The target was a DUF86 domain-containing protein from an unclassified Rhizobium.

Target sequence: MSEIDRLLDYLHRMQSAATQAIDFTRDLQPDAFERDTKTQMAVAMAFVLIGEAATRLSSRFPDFVADHPEIAWAKIRGMRDLIAHDYGELDMPVVWRTLKNELPVLIDLISQLHSRRMQGE

Starting nanobody, numbered sequentially rather than by an antibody scheme: QVQLQESGGGLVQAGGSLRLSCAAAGRTSSIAGMGWFRQAPGKEREFVGTMYLRDGSTYYADSVKGRFIISRDNAKNTVYLQMNSLKPEDTAVYYCAAEGLLDLSVEGYDYWGQGTQVTVSS

Co-folded model of the target and the binder:
């Protein structure tokens, strides 16, 4: 697997997990999400997957990370650690706002980066 | 939720020193970074410095670099601003601010203190 193929794989993992989190909650209202512990755990696992891929990408491709400050790499990596070690500290109203306000922006940013690299950039 | 409380402001002579404290309460493990802003009368709020809590790295505005030092006490969820070689132009209300780990924007601070006055007399 080439280095570019590995980079694109990490970006895809982040995008796929973010999309899954949005799909899990597409038909929910905020109050329903706050009572739905199964969906909360599914979303939390999706967040862990985003953060794990970002961690591997950051370790392997530090220049790429430095070149793309529009993505909050350090926060995404820290999010994974928070969930893995301090799940009880997770504020579900904040998780909901991230799902609705931040993940769509992240998906769009990743799509732009993935398309550029597929074109040989 | 995170709540921030500043303390340590006051009146000090030019050339003197002052230490501000910011205590965080609530869901403090979700904080990515803590920093300081200031606002002088009639001016816009300006960045002073910040610390990323996972690795302790710091970044400062040019106007305070070398004079101000951010440190922390993790046991108390407290960040400090040590202000040395103070000048009259450092006179301002100083605000503590914190970034959340779950807010994935690269800009903006999610949580703010109420501010503490620092006055530097010549």

All structures and outcomes described here are computed predictions that have not been verified by measurement.

The first variant combined S30T in CDR1 with S105Y and V106Q in CDR3, and the predicted effect on binding was unfavorable. In the starting nanobody, Ser30 only grazed the target's Leu82, Ser105 made a backbone hydrogen bond to the target's Lys75, and Val106 lay against the target loop of Glu70, Ile71 and Ala72. The variant could not be placed reliably on the target, so there were no new contacts to read. Trading a compact hydrophobic valine for a flexible, polar glutamine may have cost packing, but any of the substitutions could have been responsible. The starting sequence remained the template, the design on which the next variant was built.

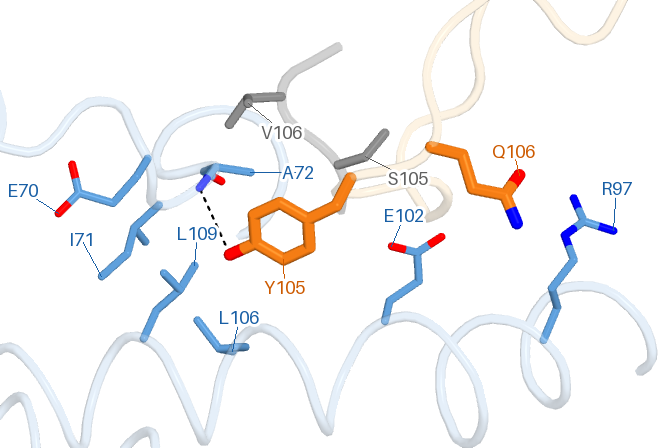
S105Y and V106Q near the target's Glu70, Ile71, Ala72 and Glu102, with old side chains in gray, new ones in orange and target residues in blue. These views use one predicted model apiece and draw its polar contacts as dashes; the description keeps to bonds found in a majority of the models.

When D103T and V106P were made together in CDR3, the nanobody was predicted to bind better. Asp103 had held a negative charge close to the target's Glu102. Threonine removed that charge while keeping the backbone hydrogen bond to Lys75, which probably relieved a repulsion. Pro106 still rested on the target's Glu70 and Ala72, though no longer on Ile71, and its ring may have stiffened the loop. Nearby, the target's Leu82 exchanged the binder's Leu102 for Leu101 as a packing partner, and the binder's Gly108 gained a backbone hydrogen bond to Lys75. Neither substitution could be credited separately, and both went into the new template.

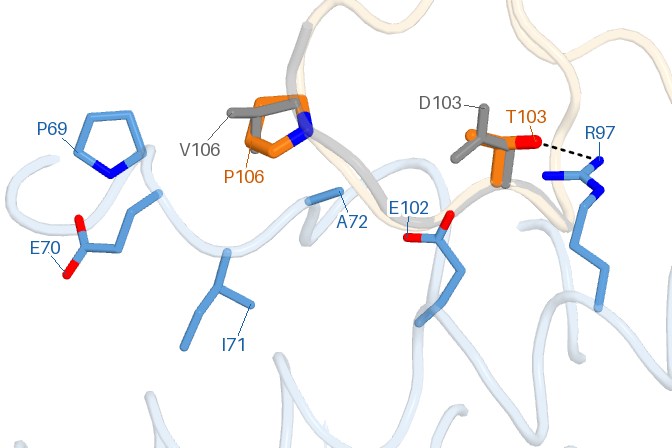
V106P and D103T with the target's Pro69 to Ala72, Arg97 and Glu102.

With R27G and S30G in CDR1 and P106Y in CDR3, predicted binding fell sharply. The template's Arg27 had lain against the target's Asp91, formed a salt bridge with it, and hydrogen-bonded to the backbone of Glu89 and Leu90. Glycine has no side chain to do any of this, and the added glycines may also have loosened CDR1, while tyrosine put a large ring where proline had met Glu70 and Ala72. No dependable binding mode emerged to distinguish these possibilities, and the template was kept.

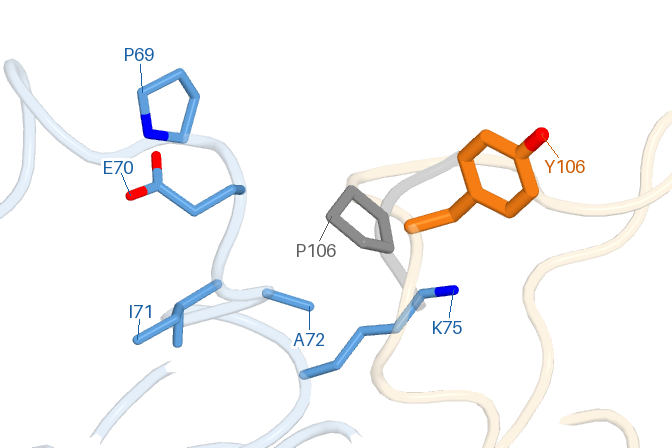
P106Y beside the target's Pro69 to Ala72 and Lys75.

With S105R alone in CDR3, the model suggested that the nanobody plausibly bound better. Arginine preserved the serine's backbone hydrogen bond to the target's Lys75 and added a salt bridge to Glu102. The binder's Leu104 gave up its contact with Glu102 and settled against Lys75 and Met79, while Gly108 lost its hydrogen bond. The salt bridge was the likeliest source of the gain, since CDR3 now offered a positive charge to a glutamate that had originally faced a negative one. Arg105 was carried forward.

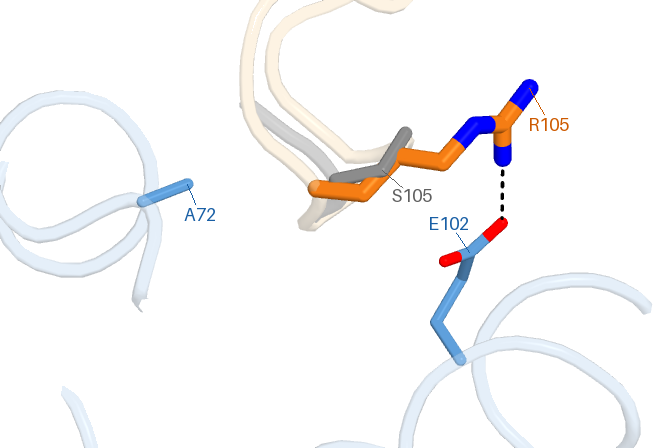
S105R with the target's Ala72 and Glu102.

For R27H, S29N and A32F, all in CDR1, the predicted direction of binding was upward. His27 stayed against the target's Asp91 but lacked the arginine's salt bridge and its hydrogen bond to the Glu89 backbone. Asn29, like the serine before it, remained at the fringe near the target's Leu82 and Asp86. Phe32 extended the alanine's contact with Lys75 to include Ala74, and the binder's framework Gln1 picked up a backbone hydrogen bond to Asp91. An aromatic ring covering more of that helix was a reasonable explanation, although its contribution was not isolated. This variant became the template.

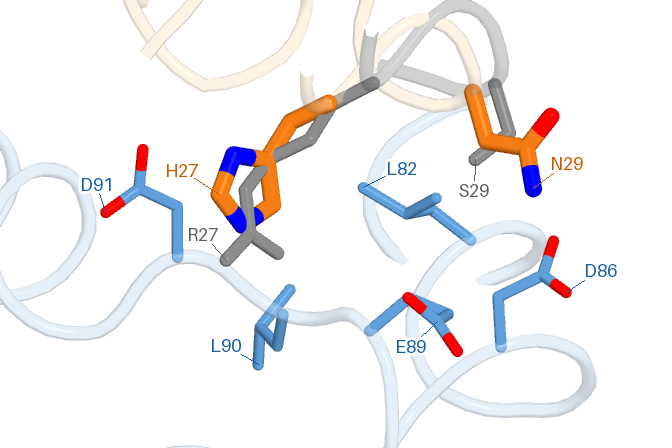
R27H and S29N near the target's Leu82, Asp86, Glu89, Leu90 and Asp91.

L101H, in CDR3, had a strongly unfavorable effect on predicted binding. Leu101 had spread across the target's Lys75, Gly78, Met79 and Leu82, whereas histidine kept only Gly78. That helical surface is largely nonpolar, counting the hydrocarbon stem of the lysine, and a flat, polar imidazole was presumably a poor match for it. Leucine stayed in the template.

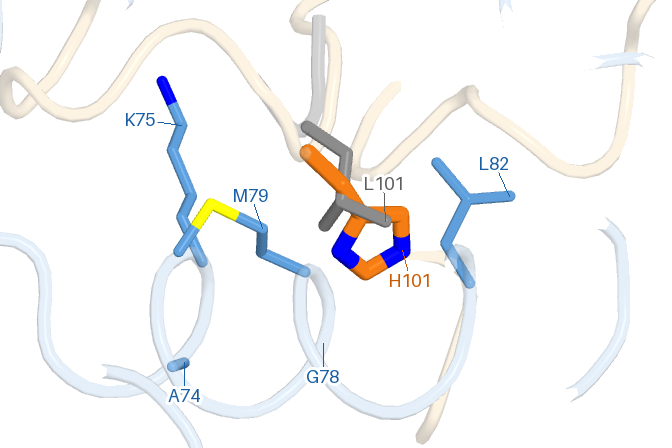
L101H against the target's Ala74, Lys75, Gly78, Met79 and Leu82.

When E107D and D110Y were introduced into CDR3, the nanobody was expected to bind much worse. Glu107 had been marginally in touch with the target's Lys75, and the shorter aspartate made no lasting contact. Tyr110, replacing an aspartate with no steady partner, lay against the target's Arg97 and hydrogen-bonded to it. The binder's His27 also gained contacts with Glu89, and Thr103 a further hydrogen bond to Lys75. However, Leu101 came away from the target's Met79, and Leu104 from Lys75 and Ile76. I would infer that the peripheral gains did not pay for looser packing at the center. Neither substitution was kept.

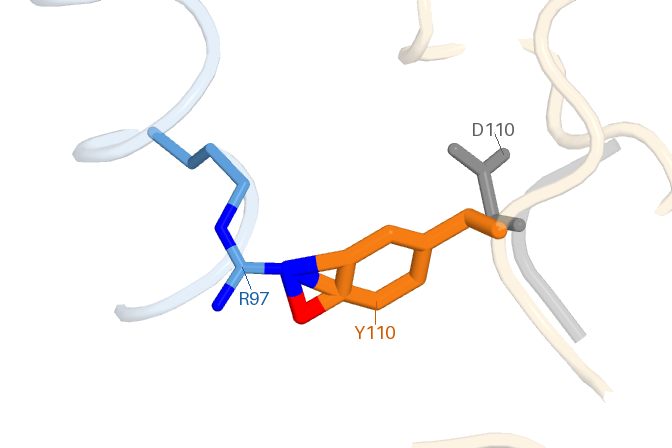
D110Y with the target's Arg97.

On making L104Y in CDR3, computed binding went down steeply. Leu104 had nestled among the target's Lys75, Ile76, Met79 and Thr98, and with tyrosine the model found no convincing arrangement of the complex. This mostly hydrophobic recess probably could not accommodate a longer, rigid ring with a hydroxyl at its tip. The template was unchanged.

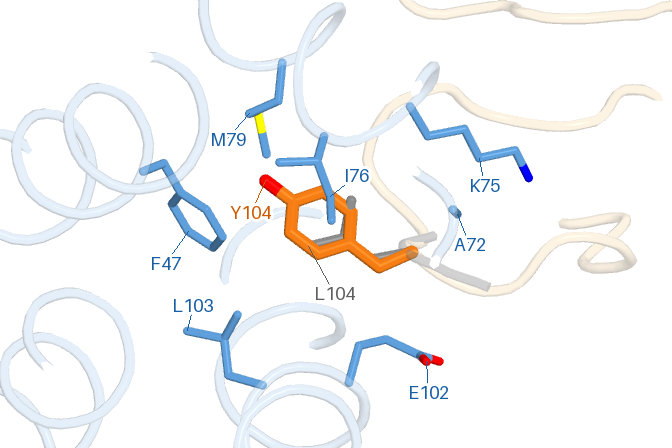
L104Y among the target's Phe47, Lys75, Ile76, Met79, Glu102 and Leu103.

With H27R and F32Y in CDR1, the nanobody plausibly bound worse, according to the prediction. Arg27 recovered the salt bridge to the target's Asp91 and the hydrogen bond to the Glu89 backbone, and Tyr32 covered Ala74 and Lys75 much as phenylalanine had. Over in CDR2, though, the binder's Arg54 lost its salt bridge to the target's Asp81. That loss, or the added hydroxyl at position 32, may have mattered, but the contacts did not clearly explain the result. His27 and Phe32 were retained.

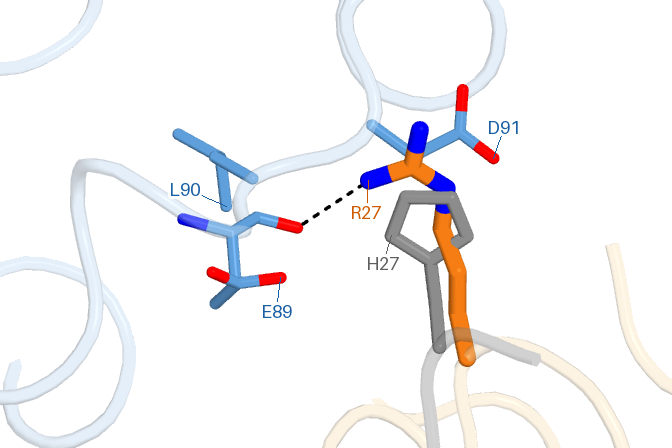
H27R beside the target's Glu89, Leu90 and Asp91.

For S30M in CDR1 with T103M and Y111V in CDR3, the predicted direction was downward. Met30 reached well beyond the serine, onto the target's Leu82, Leu90, Asp91 and Val94, and the binder's Asn29 closed in on Leu82. Met103 kept the backbone hydrogen bond to Lys75, while Val111 lost the tyrosine's faint contact with the target's Val94 and Arg97. Meanwhile the binder's Leu102, which in the template again touched Leu82, let go of it, and Pro106 left Ala72. The methionine at position 30 may have displaced CDR3 packing, though the other substitutions could equally have done so. None was adopted.

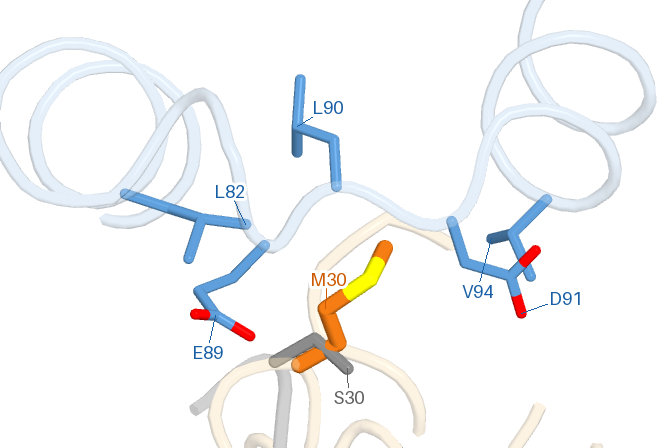
S30M with the target's Leu82, Glu89, Leu90, Asp91 and Val94.

L104V, in CDR3, was unfavorable for predicted binding. Valine held on to the target's Ile76 but lost Lys75, Met79 and Thr98, lying instead against the target's Glu102, Leu103 and Leu106, with a backbone hydrogen bond to Glu102. The rest of the interface shifted too: the binder's Leu101 lost Met79 and Leu82, Leu102 gained Leu90, and His27 moved from Asp91 toward Asp86 and Glu89. Together with the tyrosine result, this suggested that the site was selective for leucine's length and shape, and that hydrophobicity alone was insufficient. Leu104 stayed.

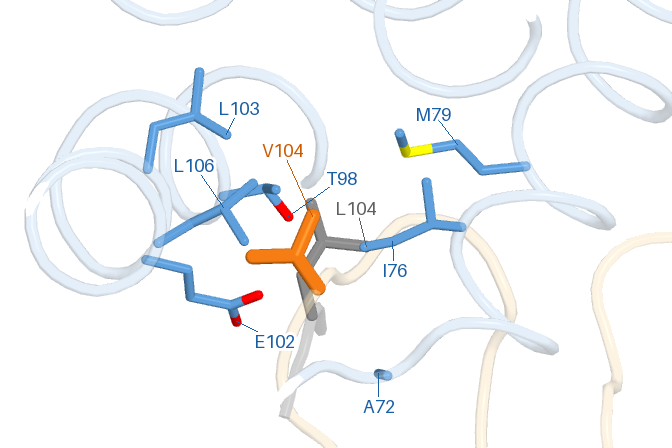
L104V among the target's Ile76, Met79, Thr98, Glu102, Leu103 and Leu106.

When T103K was paired with L104Y in CDR3, the nanobody was predicted to bind far worse. The complex was too uncertain to show what became of the Thr103 hydrogen bond to the target's Lys75 or of the Leu104 packing. Lysine might in principle have complemented the target's Glu102, but tyrosine alone had already produced a loss of this kind, so little could be learned about the lysine. The template stood.

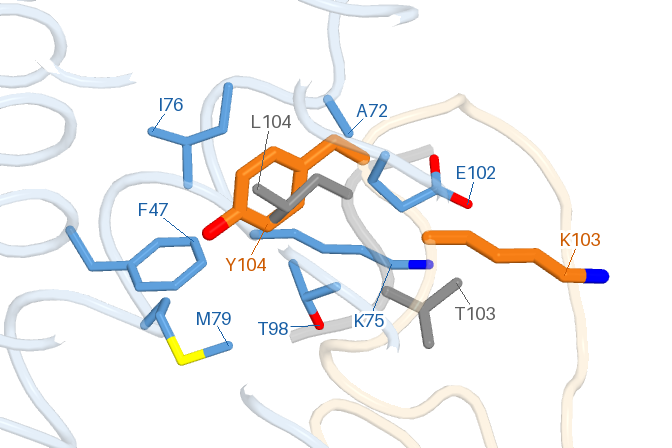
L104Y and T103K near the target's Lys75, Ile76, Met79, Thr98 and Glu102.

With H27R and F32L in CDR1, expected binding dropped a long way. His27 had rested on the target's Asp91 and Phe32 on Ala74 and Lys75, but the variant had no well-defined position on the target. Arg27 had been compatible with a defined complex alongside either alanine or tyrosine at position 32, so suspicion fell on the branched leucine, alone or in this combination. Both substitutions were discarded.

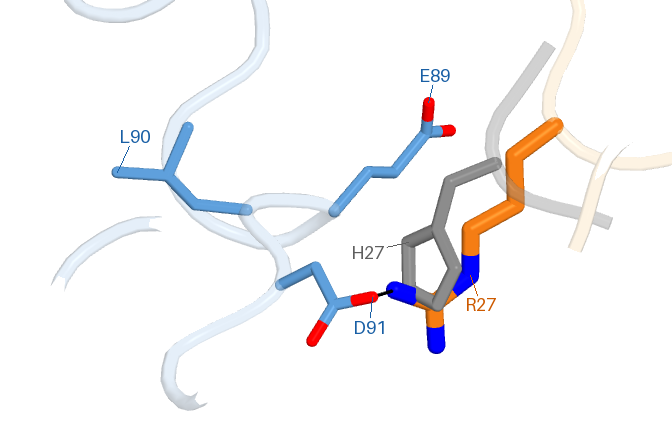
H27R near the target's Glu89, Leu90 and Asp91.

With R54Y in CDR2 and T103I and G108E in CDR3, the model made much weaker binding plausible. Tyrosine could not replace the Arg54 salt bridge to the target's Asp81. Isoleucine removed a hydroxyl at position 103, whose backbone had bonded to Lys75, and glutamate added bulk and charge where glycine had just skirted that lysine. With no trustworthy structure for the variant, the loss could not be apportioned, and the template was retained.

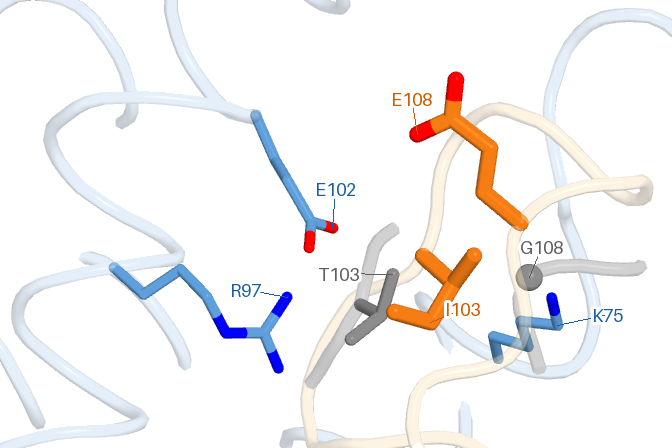
T103I and G108E with the target's Lys75, Arg97 and Glu102.

For S30F alone in CDR1, predicted binding headed downward. Where serine had only brushed the target's Leu82, phenylalanine lay against Leu82, Leu90, Asp91 and Val94, and the binder's Asn29 gained a hydrogen bond to Glu89. The contacts did not account for the loss. As methionine had reached the same patch in another lower-ranked variant, a large side chain here might have strained CDR1 or partly buried Asp91. Ser30 was kept.

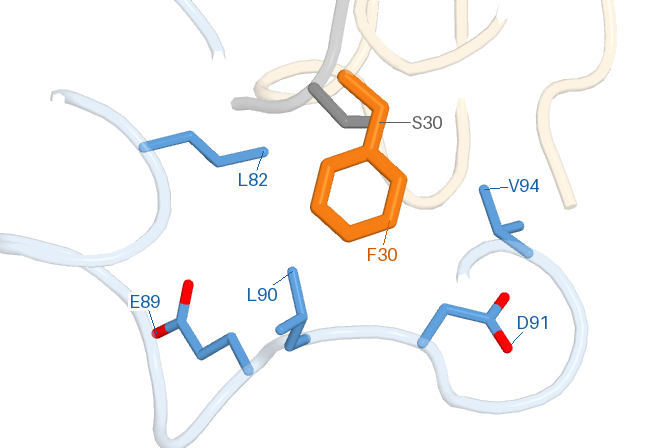
S30F with the target's Leu82, Glu89, Leu90, Asp91 and Val94.

The best design overall therefore carried R27H, S29N, A32F, D103T, S105R and V106P. It had a confidently modelled interface and was predicted to bind far better than the starting nanobody.

Final sequence: QVQLQESGGGLVQAGGSLRLSCAAAGHTNSIFGMGWFRQAPGKEREFVGTMYLRDGSTYYADSVKGRFIISRDNAKNTVYLQMNSLKPEDTAVYYCAAEGLLTLRPEGYDYWGQGTQVTVSS

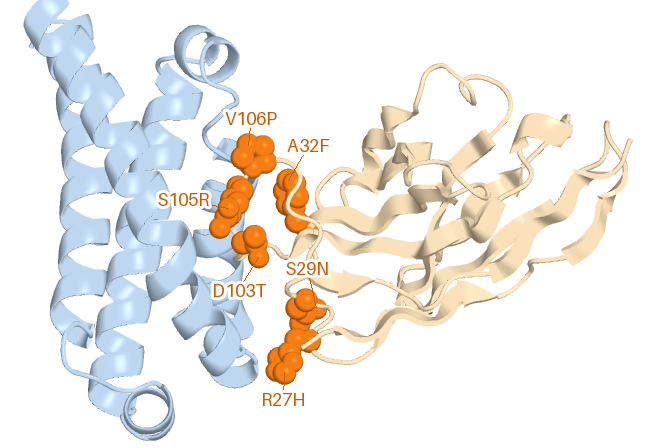
The whole final complex, with the target in pale blue, the binder in pale orange and the side chains that differ from the start as orange spheres.

Taken together, the predictions favored a hydrophobic CDR3 center, with the binder's Leu101, Leu102 and Leu104 covering the target's helical surface around Ile76, Gly78, Met79, Leu82, Val94 and Thr98. The target's Lys75 was the polar anchor, taking a salt bridge from the binder's Glu99 and backbone hydrogen bonds from positions 103 and 105, although Glu99 and Leu102 were never varied. Around this center, the model preferred arginine at 105 for the target's Glu102 and kept Arg54 paired with Asp81. Neutral Thr103, compact Pro106, His27 and aromatic Phe32 were favored as members of combinations. The predictions argued against histidine at 101, tyrosine or valine at 104, a bulky side chain at 30, and extra peripheral contacts that came at the expense of the central leucine packing.